Interviewer: The target is cytochrome b-c1 complex subunit 7 from Stramenopiles, and the binder is a nanobody, with each chain numbered sequentially.

Target: MIGALAKLYQRQVGKSLRQLGLRYDDALVEVAEVNKAVSWLGKEEKVARQRRLVRASDLSFKRAYLPEDIQAIQEPMNFYLDDKVEEVRKLGDERNKLTKW

Starting design: QVQLQESGGGLVQAGGSLRLSCAASGSISRIIMMGWYRQAPGKEREFVATIILGDITDYADSVKGRFTISRDNAKNTVYLQMNSLKPEDTAVYYCAVPIGLRHYRRGEAAYWGQGTQVTVSS

Predicted structure:
Amino acid sequence: MIGALAKLYQRQVGKSLRQLGLRYDDALVEVAEVNKAVSWLGKEEKVARQRRLVRASDLSFKRAYLPEDIQAIQEPMNFYLDDKVEEVRKLGDERNKLTKW
Amino acid sequence: QVQLQESGGGLVQAGGSLRLSCAASGSISRIIMMGWYRQAPGKEREFVATIILGDITDYADSVKGRFTISRDNAKNTVYLQMNSLKPEDTAVYYCAVPIGLRHYRRGEAAYWGQGTQVTVSS
């Protein structure tokens, strides 16, 4: 039952993400692990991420949404940071083990 | 670095209403979601409500229909309107910035406020 509730919440959030042109991982809070993972993105990916965030902020301020044809081509469920954040966490754990005295 | 300051707590009779506020400060331009949690004495902190992207909301079943979360993006402030309060709503209420969309129901947050006491007398 937890999986079904998670799926429902993802669909609801996916609609809002699409309306503002955001991806799921654009919503991650910029703590150290996330910032490091962002630094591993290619230049074009970083620029595109930044442009999505700026556009969403502007839309939110104006209380507006993207046009429907633009909403349709958004990729809200593109999890472009998940694996990188997990790898940053693993590297930090290994470093802590090696430097723990 | 984000700092969260709750306000609006207090003592209220059962059936009454309170409105909590949480002001976020610091330089974080990409706070997409904010939420409320509560902890009653001797209990674990539990999810109350979250607001995502200014218009998507999610609520714990125990408060659905009685509590309303809202957000003023211009002020980086989130509100919790609590109506039809019950003694079991008595708790310290915490504002938080959840880590991400998979984390808010589990109470996994990057930043926490210091809390505001809400006491509902019978």
């Amino acid at each position: 039952m937890i999986g079904a509730l998670a799926k429902l919440y993802q669909r609801q959030v996916g609609k809002s993400l699409r309306q503002l042109g955001l991806r799921y991982d654009d919503a991650l809070v910029e703590v150290a692990e996330v910032n490091k993972a962002v630094s591993w993105l290619g230049k074009e990916e970083k620029v595109a991420r930044q442009r999505r965030l700026v556009r969403a902020s502007d839309l939110s301020f104006k209380r507006a949404y993207l046009p429907e044809d633009i909403q349709a081509i958004q990729e809200p469920m593109n999890f472009y940071l998940d694996d990188k954040v997990e790898e940053v966490r693993k590297l930090g754990d290994e470093r802590n083990k090696l430097t723990k005295w | 670095q984000v700092q969260l300051q709750e306000s609006g707590g207090g003592l209220v009779q059962a059936g009454g209403s309170l409105r909590l506020s949480c002001a976020a400060s610091g330089s974080i331009s990409r706070i997409i979601m904010m939420g409320w949690y509560r902890q009653a004495p001797g209990k674990e902190r539990e999810f109350v409500a979250t607001i995502i992207l200014g218009d998507i909301t999610d609520y714990a079943d125990s408060v659905k229909g009685r509590f309303t979360i809202s957000r003023d993006n211009a002020k980086n402030t989130v509100y919790l309107q609590m109506n039809s309060l019950k003694p079991e709503d008595t708790a310290v209420y915490y504002c938080a910035v959840p880590i991400g969309l998979r984390h808010y129901r589990r109470g996994e947050a990057a930043y926490w406020g210091q809390g505001t006491q809400v006491t509902v007398s019978s």

How does the nanobody sit?

Designer: On a largely helical surface, using all three CDR loops. In CDR1, Arg30 forms a salt bridge with target Glu30. CDR2 rests on target Tyr9 and Ser16. In CDR3, Leu101 lies against a hydrophobic patch, Ile99 makes a backbone hydrogen bond with target Val29, and Arg102 pairs with target Asp82. Every structure and binding change here is predicted by a model, not measured.

Interviewer: Binder Leu101 contacts target Val13, Leu17, Tyr24 and Ala27, while Arg105 contacts target Tyr9. Does L101Y/R105A favour or disfavour complex formation?

Designer: It is predicted to disfavour it, and the model cannot place the variant reliably. Tyrosine may crowd the patch, or alanine may leave Tyr9 uncovered; the effects are inseparable.

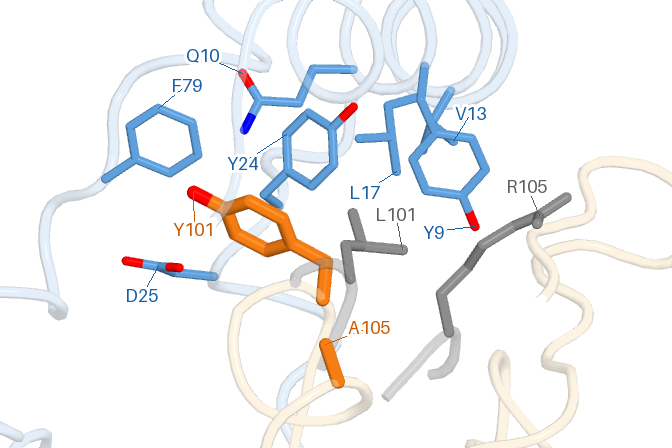
L101Y/R105A near target Tyr9, Val13, Leu17 and Tyr24, with old side chains gray, new ones orange and target residues blue. Each close-up shows one of several predicted models, with close polar atoms joined by dashes; the discussion ignores those that don't recur across predictions.

Interviewer: Tyr111, in CDR3, grazes target Val29. Is binding preserved with Y111R?

Designer: No, predicted binding is reduced, with no dependable pose. A charge probably suits this nonpolar spot poorly.

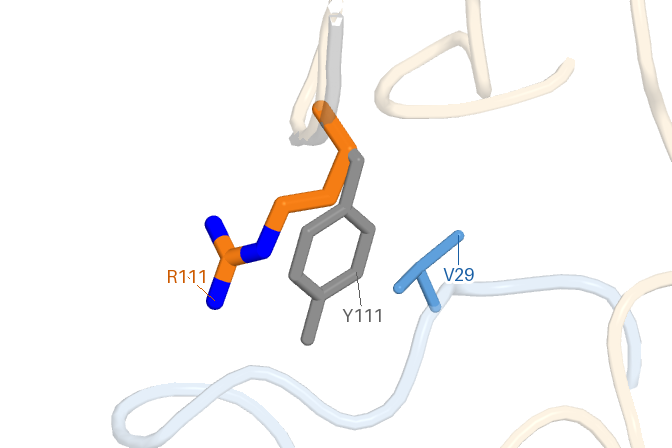
Y111R overlaid on the earlier pose, beside target Val29.

Interviewer: Pro98 in the same loop also just brushes target Val29. Does P98M weaken binding?

Designer: In the model it does, and the placement becomes uncertain. So slight a contact explains little; proline may instead brace CDR3.

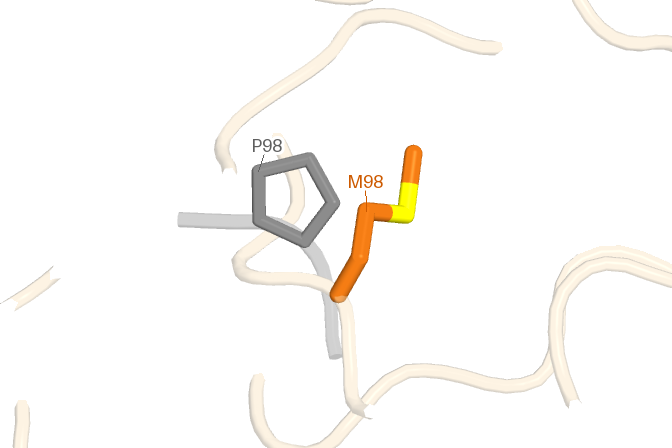
P98M, with no target residue close enough to draw.

Interviewer: Back at Tyr111 and its light touch on target Val29, is Y111F expected to keep, gain or lose binding?

Designer: It is likely to gain, and becomes the working design. Phe111 packs against target Val31, and binder Ile32 picks up target Leu53. Without the hydroxyl, the ring probably settles more easily beside the valines.

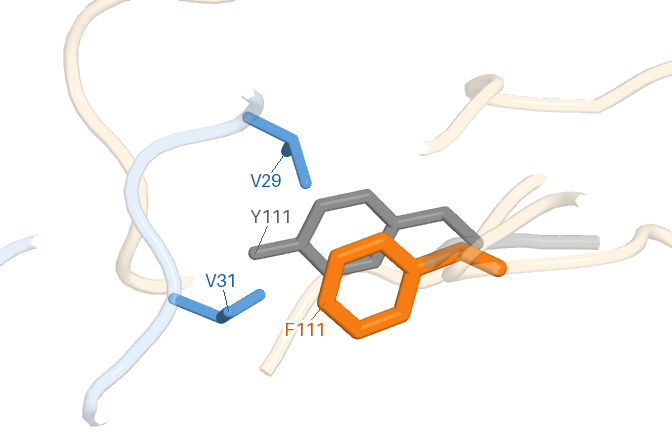
Y111F with target Val29 and Val31.

Interviewer: In CDR2, Ile56 now lies against target Ser16 and Leu20, and Asp58 against target Tyr9. Is complex formation favoured by I56E/D58I?

Designer: It is strongly disfavoured in the prediction, with no settled arrangement. Putting a charge beside Leu20 could be costly, but either replacement may be responsible.

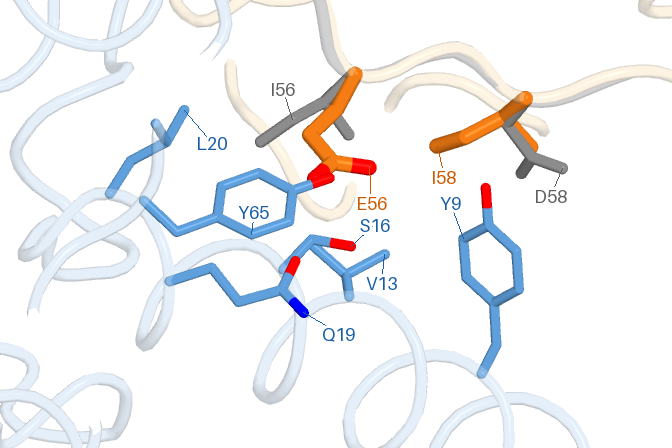
I56E/D58I overlaid on the earlier pose, near target Tyr9, Ser16 and Leu20.

Interviewer: Binder Asp55 touches target Ser60, and Ile99 has its backbone bond to target Val29. Does binding survive D55G/I99A?

Designer: Predicted binding falls sharply, and no reliable pose emerges. Alanine can still make a backbone bond, so trimming both side chains may instead loosen the loops.

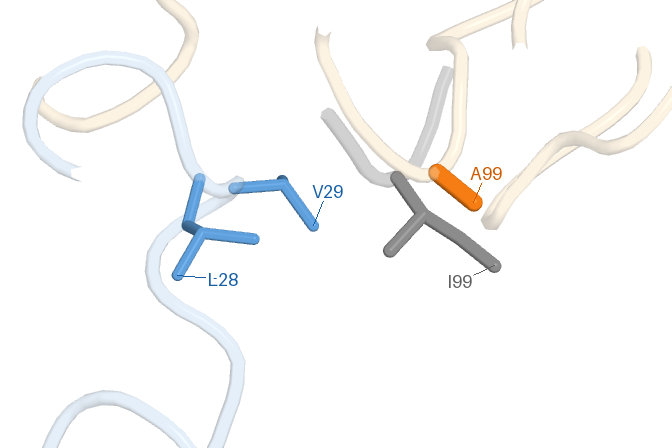
I99A overlaid on the earlier pose, beside target Leu28 and Val29.

Interviewer: Val97 of CDR3 packs against target Val29. Does V97W weaken binding?

Designer: Yes, greatly, according to the model, which cannot dock it convincingly. Tryptophan is probably too bulky for the space.

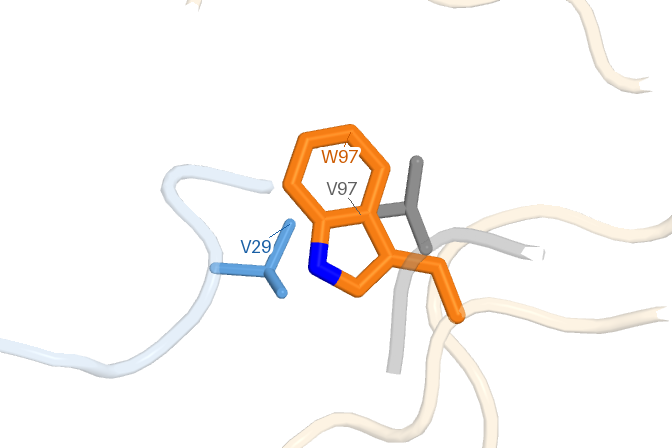
V97W beside target Val29.

Interviewer: Binder Leu53 sits on target Ala56 and Ser60, and Leu101 on target Leu17, Tyr24 and Ala27. What is expected of L53V/L101T?

Designer: A large loss of binding, with the pose unresolved. Both replacements shorten a leucine and branch next to the backbone, which may spoil the fit at either site.

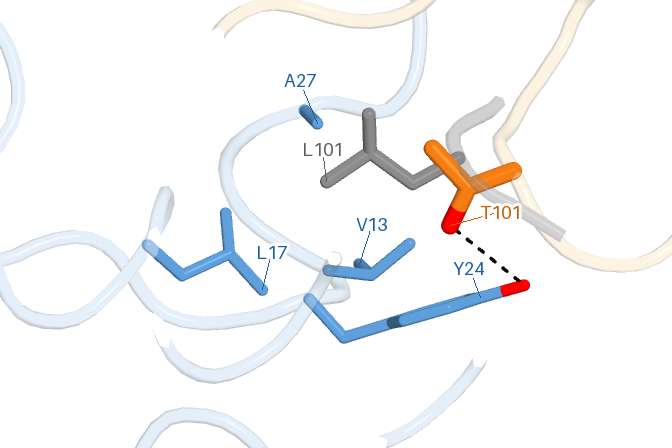
L101T with target Val13, Leu17, Tyr24 and Ala27.

Interviewer: Does D55G alone, at the contact with target Ser60, favour the complex?

Designer: It is predicted to disfavour it heavily, again without a trustworthy pose. Glycine removes the side chain and may make CDR2 too flexible. It could account for the D55G/I99A result, leaving the effect of I99A unknown.

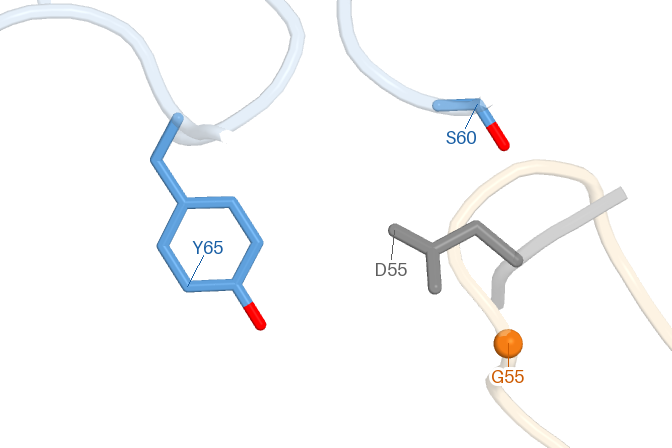
D55G near target Ser60 and Tyr65.

Interviewer: Is binding preserved with L53I, where the binder's leucine meets target Ala56 and Ser60?

Designer: No, modelled binding drops steeply and the placement is unclear. The two residues are isomers, so shape seems to matter in this design.

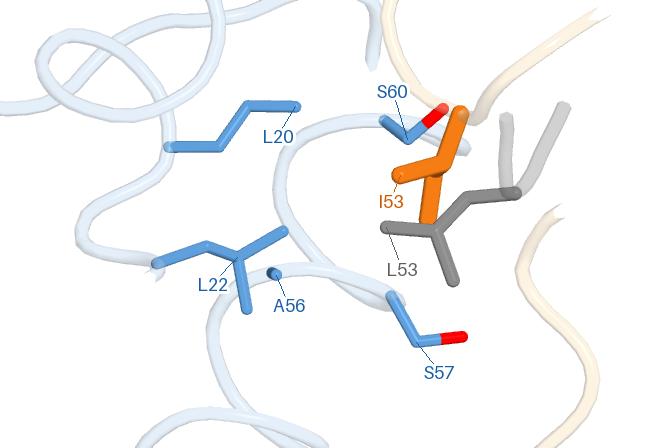
L53I among target Leu20, Leu22, Ala56, Ser57 and Ser60.

Interviewer: Does L53V, at that same contact, weaken binding?

Designer: Yes, severely in the prediction, with no firm pose. Like isoleucine, valine branches early, which may fit badly with the loop as it stands. L101T therefore cannot be blamed for the earlier paired loss.

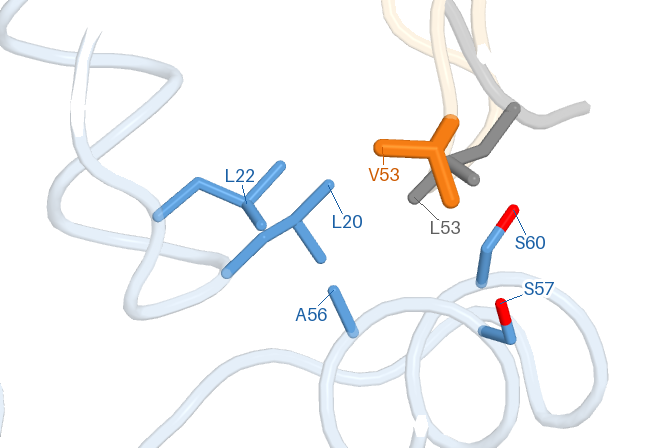
L53V overlaid on the earlier pose, near target Leu22, Ala56 and Ser60.

Interviewer: Binder Asp58 leans on target Tyr9. Should D58V keep, gain or lose binding?

Designer: It is likely to lose binding, and its position is uncertain. The site may prefer a polar group, though the contact alone doesn't show why.

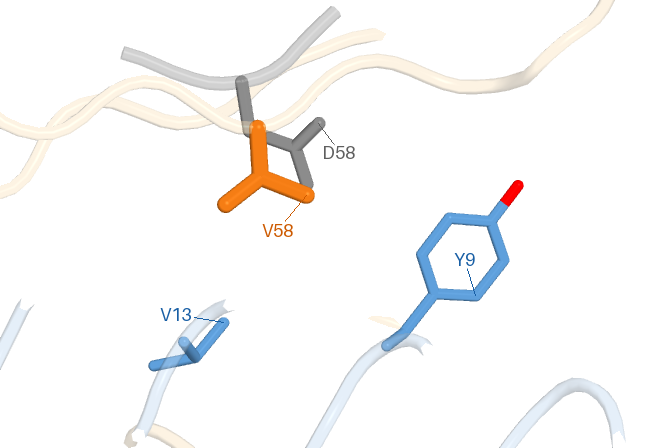
D58V beside target Tyr9 and Val13.

Interviewer: Binder Asp55 contacts target Ser60, and Ile56 contacts target Ser16 and Leu20. Is complex formation favoured by D55Q/I56F?

Designer: The model disfavours it. Gln55 hydrogen-bonds to target Tyr65, Phe56 moves to target Val13, and binder Ala110 gains target Val29. But binder Ile32, Leu53 and Val97 lose their packing on target Leu53, Ala56 and Val29, respectively, which probably outweighs the gains.

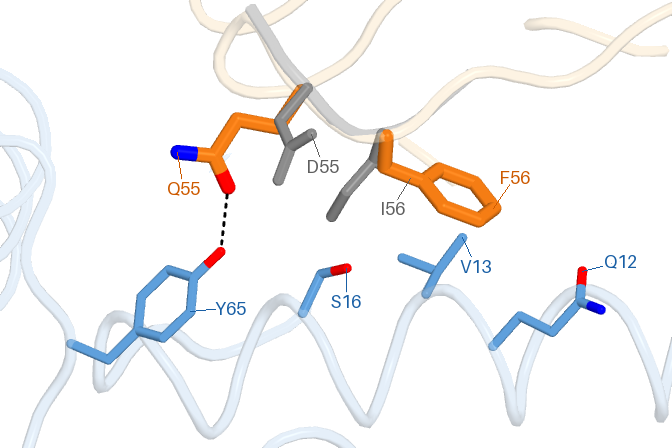
D55Q/I56F near target Val13, Ser16 and Tyr65, with the old binder overlaid on the new pose.

Interviewer: Starting from those same Asp55 and Ile56 contacts, is binding preserved with D55E/I56V?

Designer: No, it is predicted to decline, and the nanobody shifts. Glu55 bonds to target Tyr65, and Val56 meets target Tyr9, Gln12 and Val13. Despite other new contacts, binder Arg30 loses its hydrogen bond to target Gln50, and binder Ile32 and Leu53 again lose packing. Both pairs give up target Leu20, suggesting that Ile56 helps hold the pose.

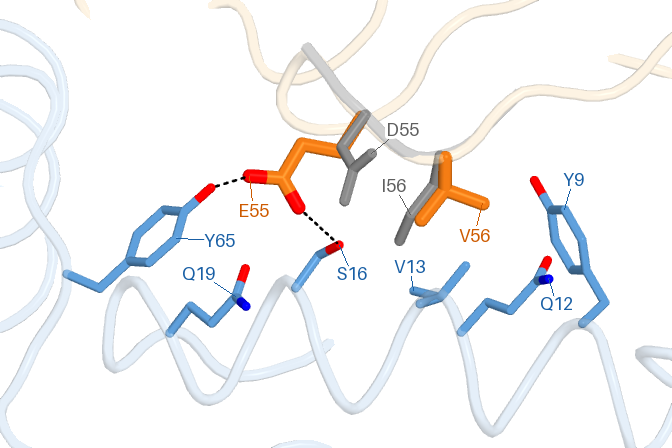
D55E/I56V near target Tyr9, Val13 and Tyr65, with the old binder overlaid on the new pose.

Interviewer: Binder Ile28 skims target Glu30 and Val31, while Gly100 skims target Ala27 and Leu28. Does I28L/G100A weaken binding?

Designer: Yes, the computed loss is large, with no credible pose. Such faint contacts don't explain it. Perhaps CDR3 needs glycine's flexibility, but neither replacement is isolated.

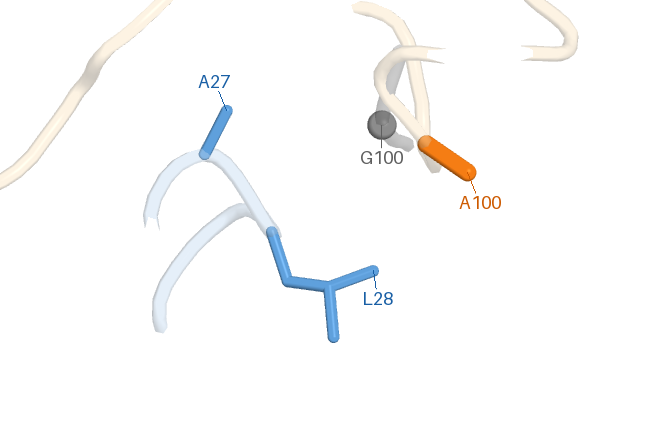
G100A overlaid on the earlier pose, beside target Ala27 and Leu28.

Interviewer: What is expected when D55R replaces the aspartate resting on target Ser60?

Designer: A large gain in binding, making this the working design. Arg55 hydrogen-bonds to the backbone of target Leu59 and Ala64 and to Tyr65, while packing along Ser60, Arg63 and Tyr65. Its reach and multiple hydrogen-bond donors probably suit this helix end, where backbone carbonyls tend to be exposed. Binder Met33 and Ala110 also gain contacts, although Ile32 leaves target Leu53.

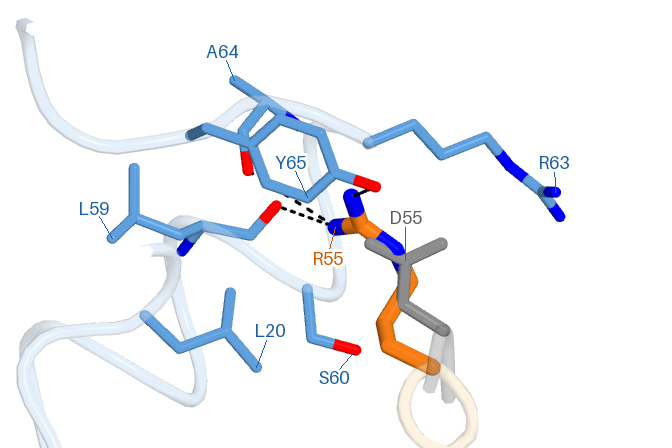
D55R with target Leu59, Ser60, Arg63, Ala64 and Tyr65.

Interviewer: With Arg55 bonded to target Leu59, Ala64 and Tyr65, does R55Y favour or disfavour the complex?

Designer: It strongly disfavours it in the model, leaving no reliable placement. A rigid ring with one hydroxyl presumably cannot reproduce arginine's network.

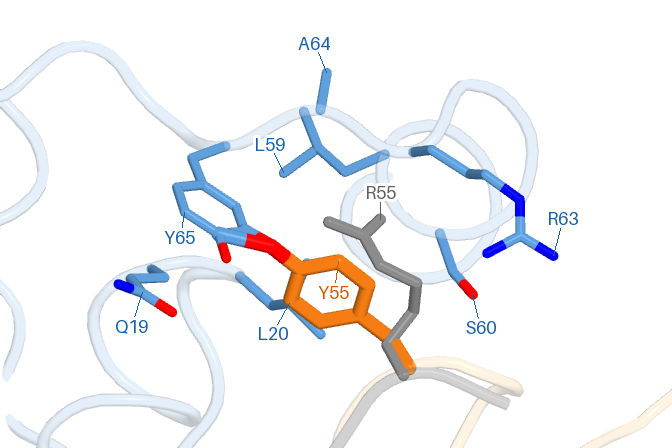
R55Y near target Leu59, Ser60, Ala64 and Tyr65.

Interviewer: Ile32, in CDR1, rests on target Ala27. Is binding preserved with I32M?

Designer: Yes, predicted binding is essentially unchanged, and the working design keeps isoleucine. Met32 adds target Asp26, but binder Arg30, Met33 and Ala110 each lose a packing contact, so the changes may cancel.

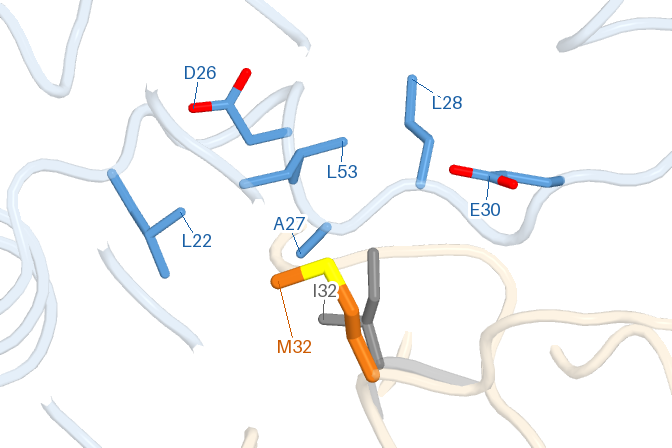
I32M with target Asp26, Ala27 and Leu53.

Interviewer: Binder Leu53 packs on target Ala56 and has a backbone hydrogen bond to Ser60. Leu101 contacts target Leu17, Tyr24 and Ala27. Does L53I/L101A weaken binding?

Designer: No, it is predicted to strengthen it, and both replacements join the working design. Ile53 keeps its predecessor's contacts and adds target Leu22 and Ser57, while Ala101 retains only Tyr24. Binder Ile32 regains target Leu53, and Asp58 meets target Val13. Since L53I alone was strongly unfavourable before Arg55 arrived, context evidently matters. Arg55 may steady CDR2, or Ala101 may leave room to settle, but neither new replacement can take sole credit.

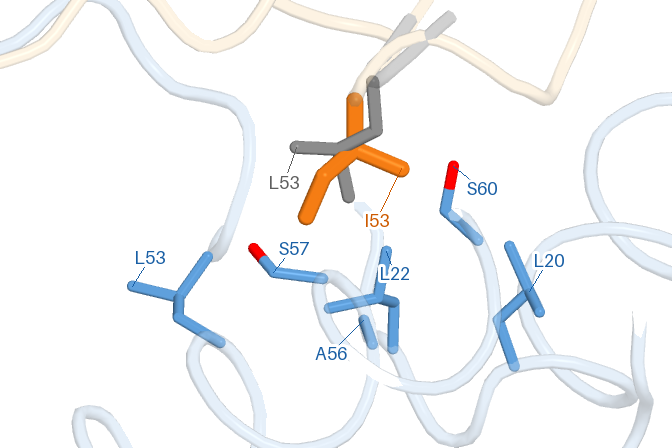
L53I with target Leu22, Ala56, Ser57 and Ser60.

Interviewer: Which design comes out best overall?

Designer: The one carrying L53I/D55R/L101A/Y111F. Its modelled interface is confident, and its predicted binding is far better than the starting design's.

Final design: QVQLQESGGGLVQAGGSLRLSCAASGSISRIIMMGWYRQAPGKEREFVATIIIGRITDYADSVKGRFTISRDNAKNTVYLQMNSLKPEDTAVYYCAVPIGARHYRRGEAAFWGQGTQVTVSS

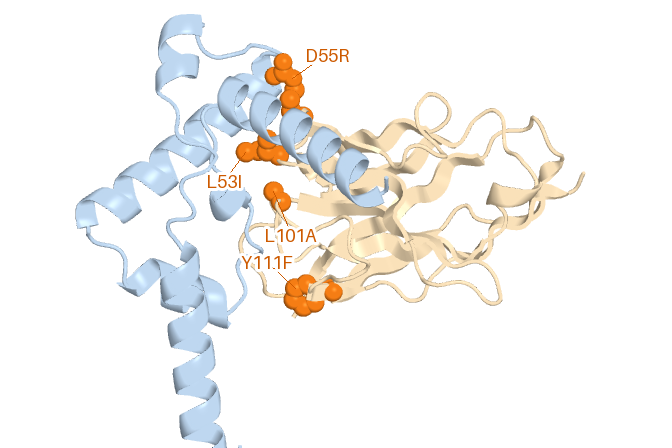
The final complex, with the target pale blue, the binder pale orange and side chains that differ from the start as orange spheres.

Interviewer: What does this target want from a binder?

Designer: The predictions most clearly favour arginine at binder position 55, bonding to the target backbone at Leu59 and Ala64. They also favour phenylalanine at 111 against target Val31, and aliphatic packing from positions 53 and 56 around target Leu20, Leu22 and Ala56. Isoleucine at 53 is supported only alongside Arg55 and Ala101, while position 32 accepts isoleucine or methionine.

The modelled interface also retains binder Arg30 against target Glu30, Arg102 against target Asp25 and Asp82, and Ile99's backbone bond to target Val29, though none is tested alone. The predictions argue against glycine or tyrosine at 55, valine at 53 or 58, tryptophan at 97, methionine for Pro98 and arginine at 111. They also caution that a replacement's effect can depend on the rest of the binder.